# Recognizing a Campylobacter DUF2018 domain

The site on this DUF2018 domain protein from Campylobacter mixes hydrophobic side chains with charged and polar ones. A partner must cover the greasy surface while replacing any interactions with water that it takes from the polar groups. Here the partner is a helical minibinder of 93 residues.

Target sequence: MIFDDIFGGEPRDKFFDIVYNANRNIVENEIENLFIELVALRELAESSGITQTQIDSFKALNPQAIKDGLNDIYIDITGKILTQNE

Starting binder: PSLKELKEKLQKVVKKGVEIIKKDAKAAGNEAAFARIDEAEASRLKLVDKVDKINPEDVKQVVFMQLYATYRRYVKGGDPDAFILKLVDVFNQ

Modelled complex:
Amino acid sequence: MIFDDIFGGEPRDKFFDIVYNANRNIVENEIENLFIELVALRELAESSGITQTQIDSFKALNPQAIKDGLNDIYIDITGKILTQNE
Amino acid sequence: PSLKELKEKLQKVVKKGVEIIKKDAKAAGNEAAFARIDEAEASRLKLVDKVDKINPEDVKQVVFMQLYATYRRYVKGGDPDAFILKLVDVFNQ
Repeated sequence: MIFDDIFGGEPRDKFFDIVYNANRNIVENEIENLFIELVALRELAESSGITQTQIDSFKALNPQAIKDGLNDIYIDITGKILTQNE
Repeated sequence: PSLKELKEKLQKVVKKGVEIIKKDAKAAGNEAAFARIDEAEASRLKLVDKVDKINPEDVKQVVFMQLYATYRRYVKGGDPDAFILKLVDVFNQ
């Protein structure tokens, strides 16, 4: 796969390598930002009538979309941590 | 290859990558994404500026990953594998 051949590994593996070696405060802030985003999305989804059954169905029916989205998050957060680290 | 040479190569890759992303996004009807693609370019160039202060291999790997993800996100129906292979060619000359 392109990630192994070109990047030397999967985004997940790079993310955790960076997290375990980065400044603790930077990592904590970025994780908290993700939790804040999740809380906001949950509130908006519920107020729009989206149910947990719909969410579970999406995850079950769209494994590639979940994999791609997860990789995007790993890559985005890794980049933010690296950019702030000195 | 010196750190200065690596920084210059990565700057070239980011700029060329963004050029291709914009071209292909426009062809796919997503010119509305240009502002976000410009933000991505600035962020990637900021990371490249750090190549002499953090692990240069990490910077290289993450910059390529970021460009791949940006292409996949904004070029619906595109081929991000082909895109990234073009950028590997640009990086190597």

All structures and changes in binding described here are computed, not measured. In the starting model, binder helix 3 crosses the middle of the site, helix 2 meets the target's C-terminal end, and helix 4 meets its N-terminal end. Each mutant is built on and compared with the current lead, the best design so far.

## Helix 2 and the central helix

S43->E changes a helix 2 serine that has no stable contact with the target. The prediction is a probable wash. The glutamate finds no partner either, which likely explains the indifference, and the starting design remains the current lead.

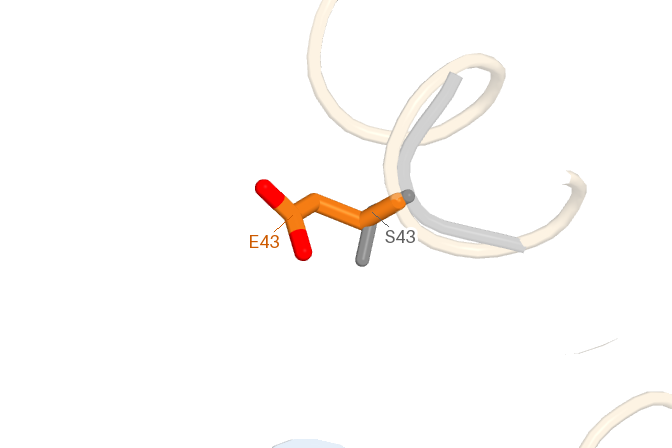
S43->E, with the old side chain gray and the new one orange; target residues, blue in close-ups, are too distant to appear. Each close-up shows one of several predicted models, with close polar atoms joined by dashes; the discussion ignores those that don't recur across predictions.

L47->G removes the side chain that rests against target L82. This mutation weakens modelled binding and is dropped. Glycine only grazes target T83, and binder K46 loses its contact there, although K50 gains one. Lost hydrophobic packing is the likely cost, perhaps compounded by glycine's low helix propensity.

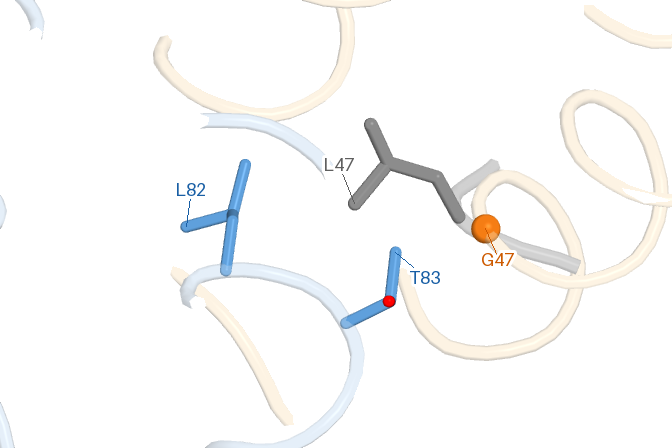
L47->G beside target L82 and T83.

K46->N/Q61->L replaces a lysine lying against target T83 and a glutamine hydrogen-bonded to target K14. In this binder, the pair reduces predicted binding. N46 hardly reaches T83, while L61 meets target F7 and K14 but cannot form the hydrogen bond. Binder V62 and M65 also lose touch with K14. Either mutation could be responsible, and neither is kept.

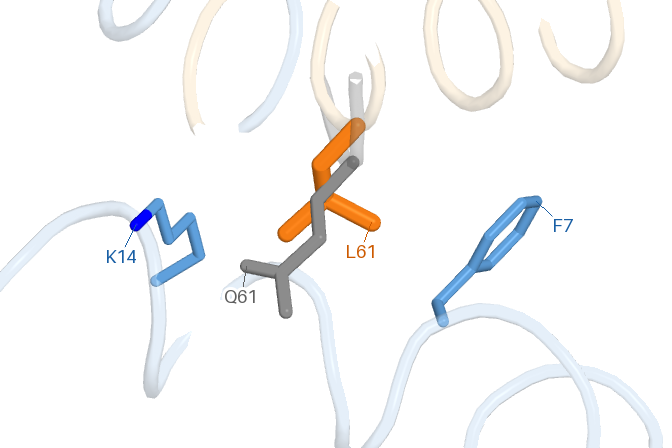
Q61->L with target F7 and K14.

V59->I/Q66->S enlarges a valine with no lasting target contact and shortens a glutamine that leans on target I75. The mutant is predicted to preserve affinity, so the current lead stands. I59 still has no partner, S66 just brushes I75, and binder V62 and M65 shed some packing. This design seems able to spare the glutamine's contact.

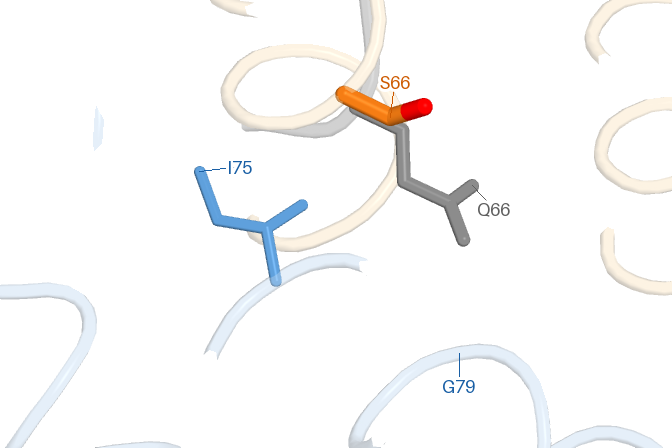
Q66->S near target I75 and G79.

## The acidic patch and the N-terminal phenylalanines

L47->V/R72->A alters both the leucine on target L82 and an arginine that forms salt bridges with target D68 and D72 and a hydrogen bond to the D68 backbone. The computed verdict is probable impairment, and the pair is discarded. V47 shifts to target G79 and T83, and A72 scarcely reaches D68. New salt bridges from binder R44 to target D72 and D76 apparently fail to compensate, but this mutant cannot show which loss matters.

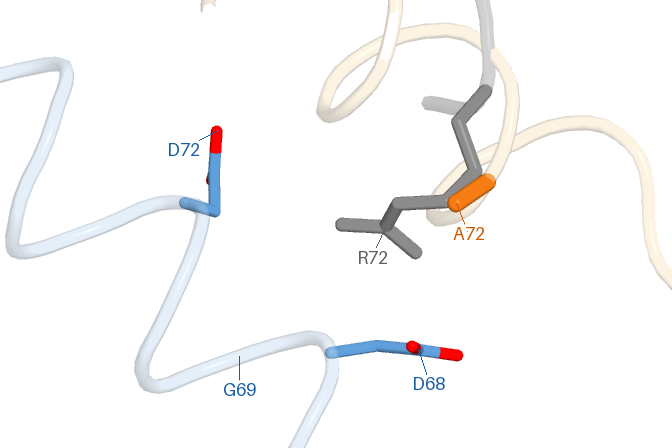
R72->A opposite target D68, G69 and D72.

D81->S/I84->K changes helix 4, where both original residues touch target I2 and the isoleucine also touches target F7. Together the mutations weaken binding in the model and are set aside. S81 has no steady contact, while K84 lies against target F3 and F7. Placing a charge among hydrophobic groups may be costly, though the lysine's effect is not isolated.

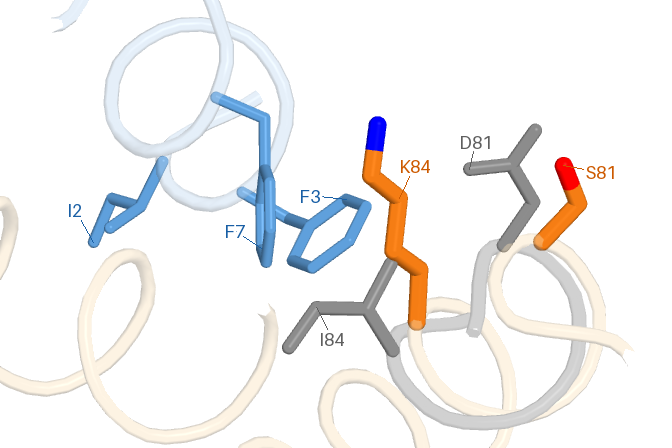
I84->K and D81->S with target I2, F3 and F7.

Y68->I/R72->K exchanges the tyrosine covering target I2, F3 and F7, along with the arginine bridging target D68 and D72. In this binder, the combination lowers predicted binding and is not retained. I68 reaches only F3, K72 has no stable partner, and binder M65 trades F7 for F3. Poorer coverage of F7 is a plausible cause, though the lysine may contribute.

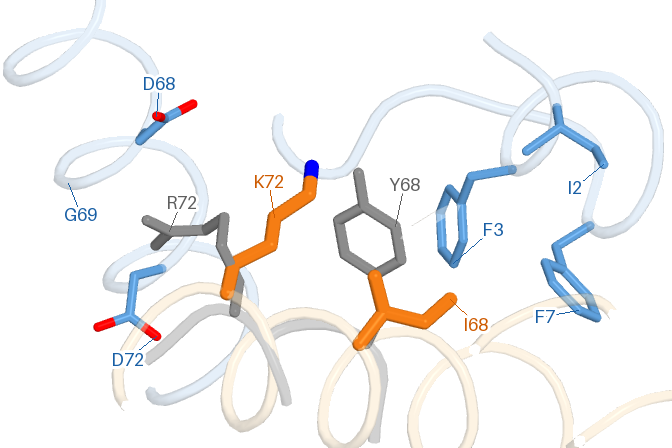
Y68->I and R72->K with target I2, F3, F7, D68, G69 and D72.

R72->L changes the same salt-bridging arginine on its own. Affinity is expected to match that of the current lead, which stays in place. Leucine merely skims target D68, but binder R73 now pairs with target D72 and may cover part of the loss. This tolerance suggests, without proving it, that binder positions 47 and 68 account for the earlier paired losses.

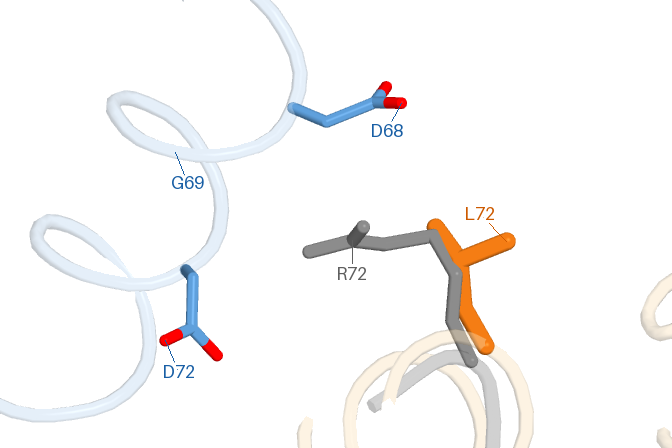
R72->L facing target D68, G69 and D72.

## Along the target's C-terminal helix

K50->R replaces a lysine that hydrogen-bonds to the backbone of target T83 and forms a salt bridge with target E86. The model indicates a probable wash, and lysine stays. Arginine gives up the salt bridge but bonds to the target backbone at L82, T83 and N85, apparently an even exchange.

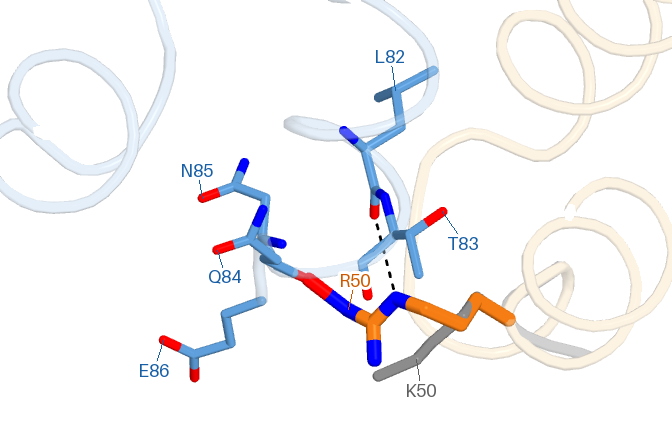
K50->R beside target L82, T83, Q84, N85 and E86.

A69->K lengthens a helix 3 residue that only brushes target D72 and I75. The mutation strengthens predicted binding, and this mutant becomes the current lead. Lysine lies along target D72, I75 and D76 and forms a salt bridge with D76. Its methylene chain probably fills space that alanine leaves open, while its charge suits the acidic surroundings.

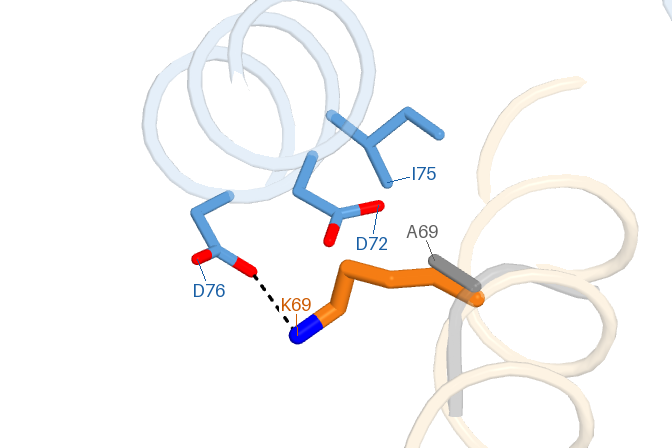
A69->K with target D72, I75 and D76.

Q66->M puts a nonpolar side chain in place of the glutamine against target I75. In this binder, it does not appreciably alter computed binding and is not adopted. Methionine keeps I75 and also reaches target G79, but the added contact seems to be worth little.

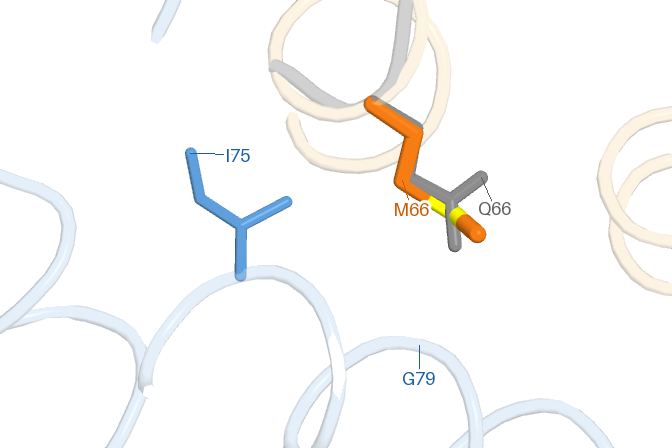
Q66->M next to target I75 and G79.

R36->L/I54->V replaces a helix 2 arginine with no steady target contact and trims a loop isoleucine touching target L82 and N85. Compared with the current lead, the pair is predicted to enhance affinity, and both mutations are carried forward. L36 has no target partner, V54 keeps the same neighbours, and binder K53 now touches target E86. These contacts do not clearly explain the gain or assign it to either mutation.

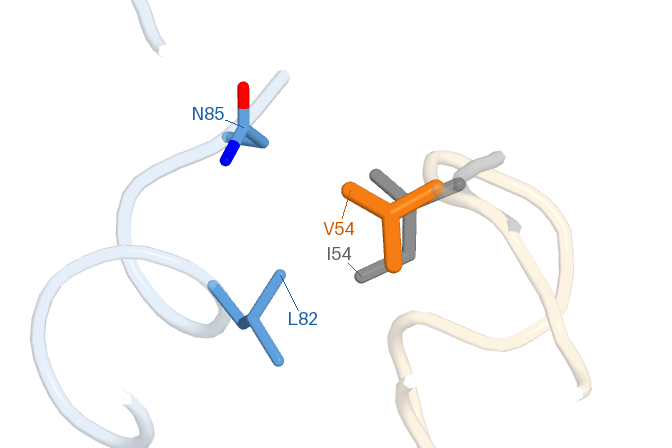
I54->V beside target L82 and N85.

D58->S/Q66->H changes the glutamine on target I75 and an aspartate that pairs with target K14, touches I18 and sits near the like charge of D17. The prediction is probable impairment, so neither is kept. S58 offers K14 only a hydrogen bond, H66 retains I75 and bonds to target D76, and binder V62 loses target K14 and T78. The missing salt bridge may outweigh any relief from repulsion, but histidine could share the blame.

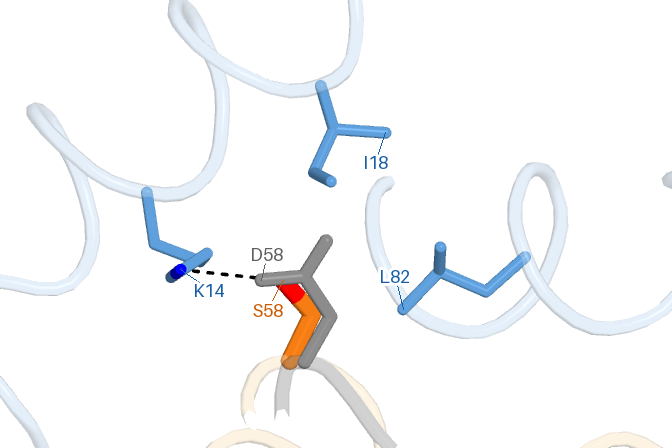
D58->S with target K14, I18 and L82.

## Around target L82 and the tail

K50->E reverses the charge of a lysine that, in the current lead, rests on target T83 and bonds to the backbone of target N85. The mutation greatly weakens modelled binding and is rejected. Glutamate still touches T83 but cannot donate that hydrogen bond, and binder K53 loses target E86. Repulsion from the target's acidic tail is a likely cause, consistent with arginine being tolerated here.

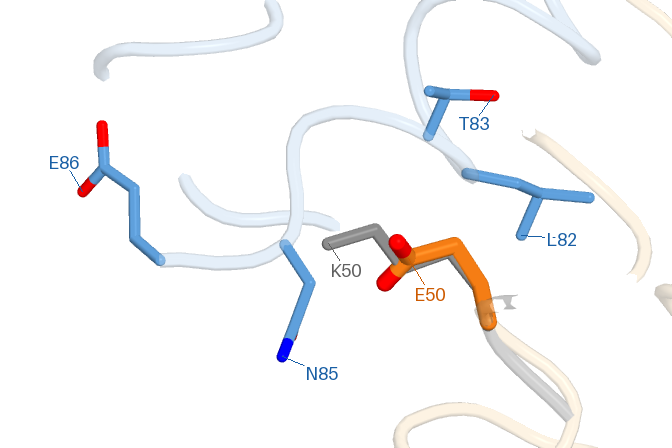
K50->E near target L82, T83, N85 and E86.

L47->N/K53->N substitutes asparagine for the leucine on target L82 and the lysine on target E86. In this binder, the pair sharply reduces predicted binding and is dropped. N53 still touches E86, but N47 meets target T83 instead of L82, and binder K50 loses its backbone hydrogen bond. A polar amide is probably a poor substitute for leucine, although the two mutations' effects cannot be separated.

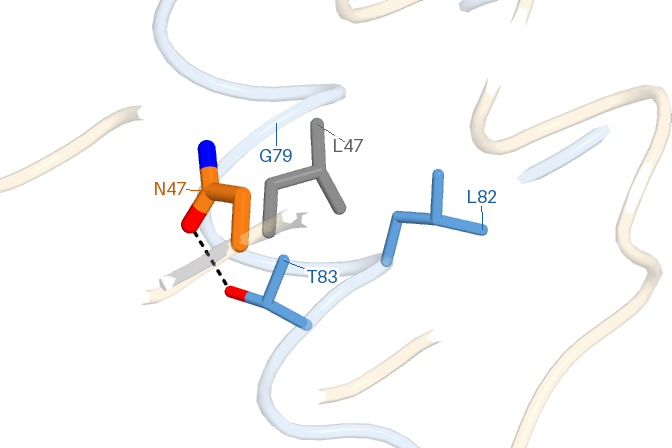
L47->N with target G79, L82 and T83.

L47->T places a short, branched, polar residue where leucine meets target L82. Relative to the current lead, it is predicted to reduce affinity, so leucine stays. Threonine makes only glancing contact with L82 and T83, and binder K50 moves its hydrogen bond from the target backbone at N85 to T83. Like glycine, valine and asparagine, threonine seems to lack the nonpolar reach to cover L82.

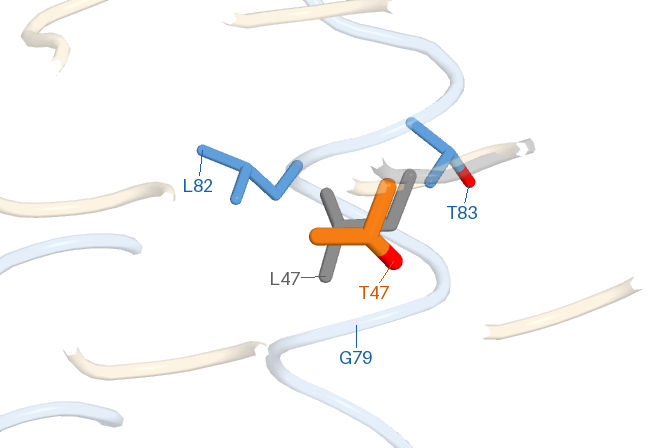
L47->T with target G79, L82 and T83.

## The surface around target I75

K69->Y exchanges the lysine that lies along target D72 and I75 and pairs with target D76. The computed result is a probable improvement, and the mutant becomes the current lead. Tyrosine settles against target P11, N71 and D72 and hydrogen-bonds to N71. Binder R44 takes over the D76 salt bridge, V62 reaches target I75, and Q66 bonds to the I75 backbone, while some peripheral packing is lost. The ring and hydroxyl likely suit this partly polar surface, and the neighbouring adjustments may help.

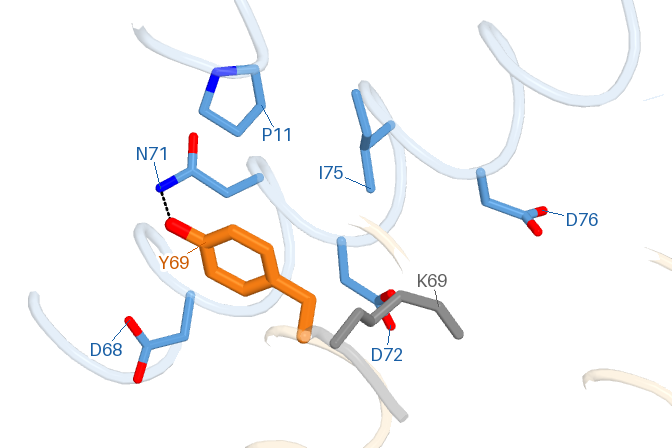
K69->Y among target P11, D68, N71, D72, I75 and D76.

Q66->L replaces a glutamine that now both touches target I75 and bonds to its backbone. The mutation is expected to weaken binding and is not kept. Leucine preserves the packing, but its side chain cannot donate a hydrogen bond, which is the likely source of the loss.

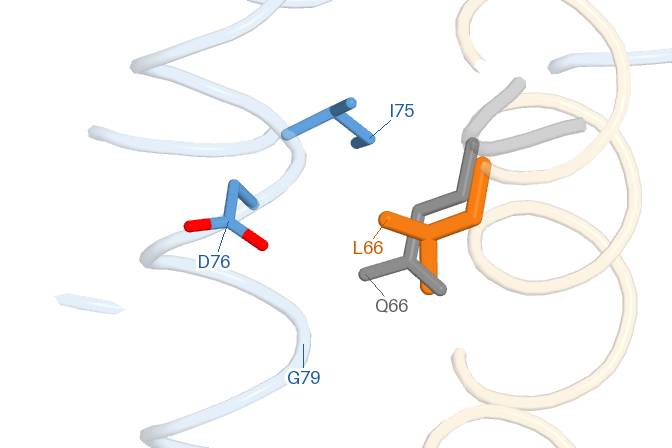
Q66->L beside target I75, D76 and G79.

A42->K/Q66->M changes the same glutamine together with a helix 2 alanine that has no stable target contact. In this binder, the pair greatly reduces predicted binding, and the current lead stands. K42 finds no partner, M66 touches target I75 and G79 without the hydrogen bond, and binder Y69 loses target D72. Methionine's earlier neutrality suggests that glutamine matters once its backbone bond forms. The contacts do not explain the size of the drop, however, and K42 may contribute.

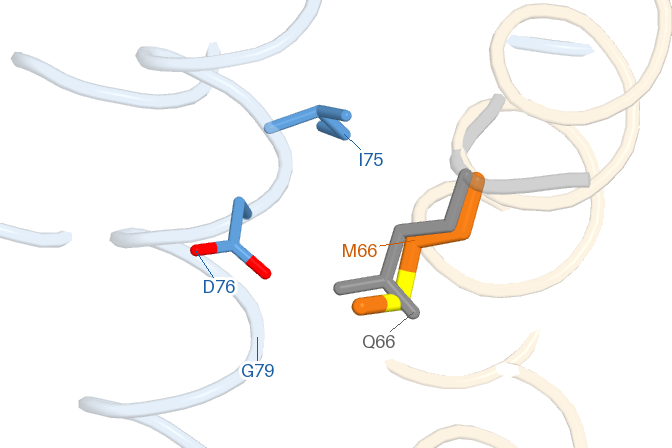
Q66->M beside target I75, D76 and G79.

## The interface as a whole

The best design carries R36->L/I54->V/A69->Y relative to the start, with the tyrosine reached by way of lysine. It is predicted to bind far better than the starting binder, and its interface is modelled with confidence.

Final binder: PSLKELKEKLQKVVKKGVEIIKKDAKAAGNEAAFALIDEAEASRLKLVDKVDKVNPEDVKQVVFMQLYYTYRRYVKGGDPDAFILKLVDVFNQ

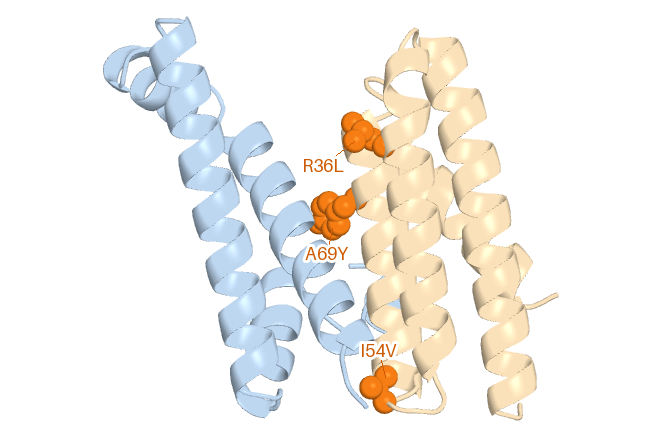
The final complex, with the target pale blue, the binder pale orange and side chains that differ from the start as orange spheres.

The predictions favor a broad hydrophobic contact with well-placed polar groups. Binder V62 and M65 cover the middle of the site around target K14 and I75, while binder F64, Y68, I84, L85 and V88 cover target F3, I6 and F7. Of these, only Y68 and I84 are mutated, each in a pair, and the results tentatively favor an aromatic ring and a nonpolar side chain respectively. The case is clearer for binder position 47, where leucine reaches target L82.

At binder position 69, the predictions prefer a large side chain with a polar tip: lysine over alanine, and tyrosine over lysine. With tyrosine present, they favor glutamine at 66 as a donor to the target backbone. Position 50 suits a positively charged donor, either lysine or arginine. Paired mutations also argue for keeping binder D58 and Q61 as polar partners of target K14, whereas binder R72 can give way to leucine despite its salt bridges.

The changes to avoid, by these predictions, are a negative charge facing the target's tail, a small or polar residue opposite target L82, and a nonpolar replacement for the glutamine once it bonds to the backbone of target I75.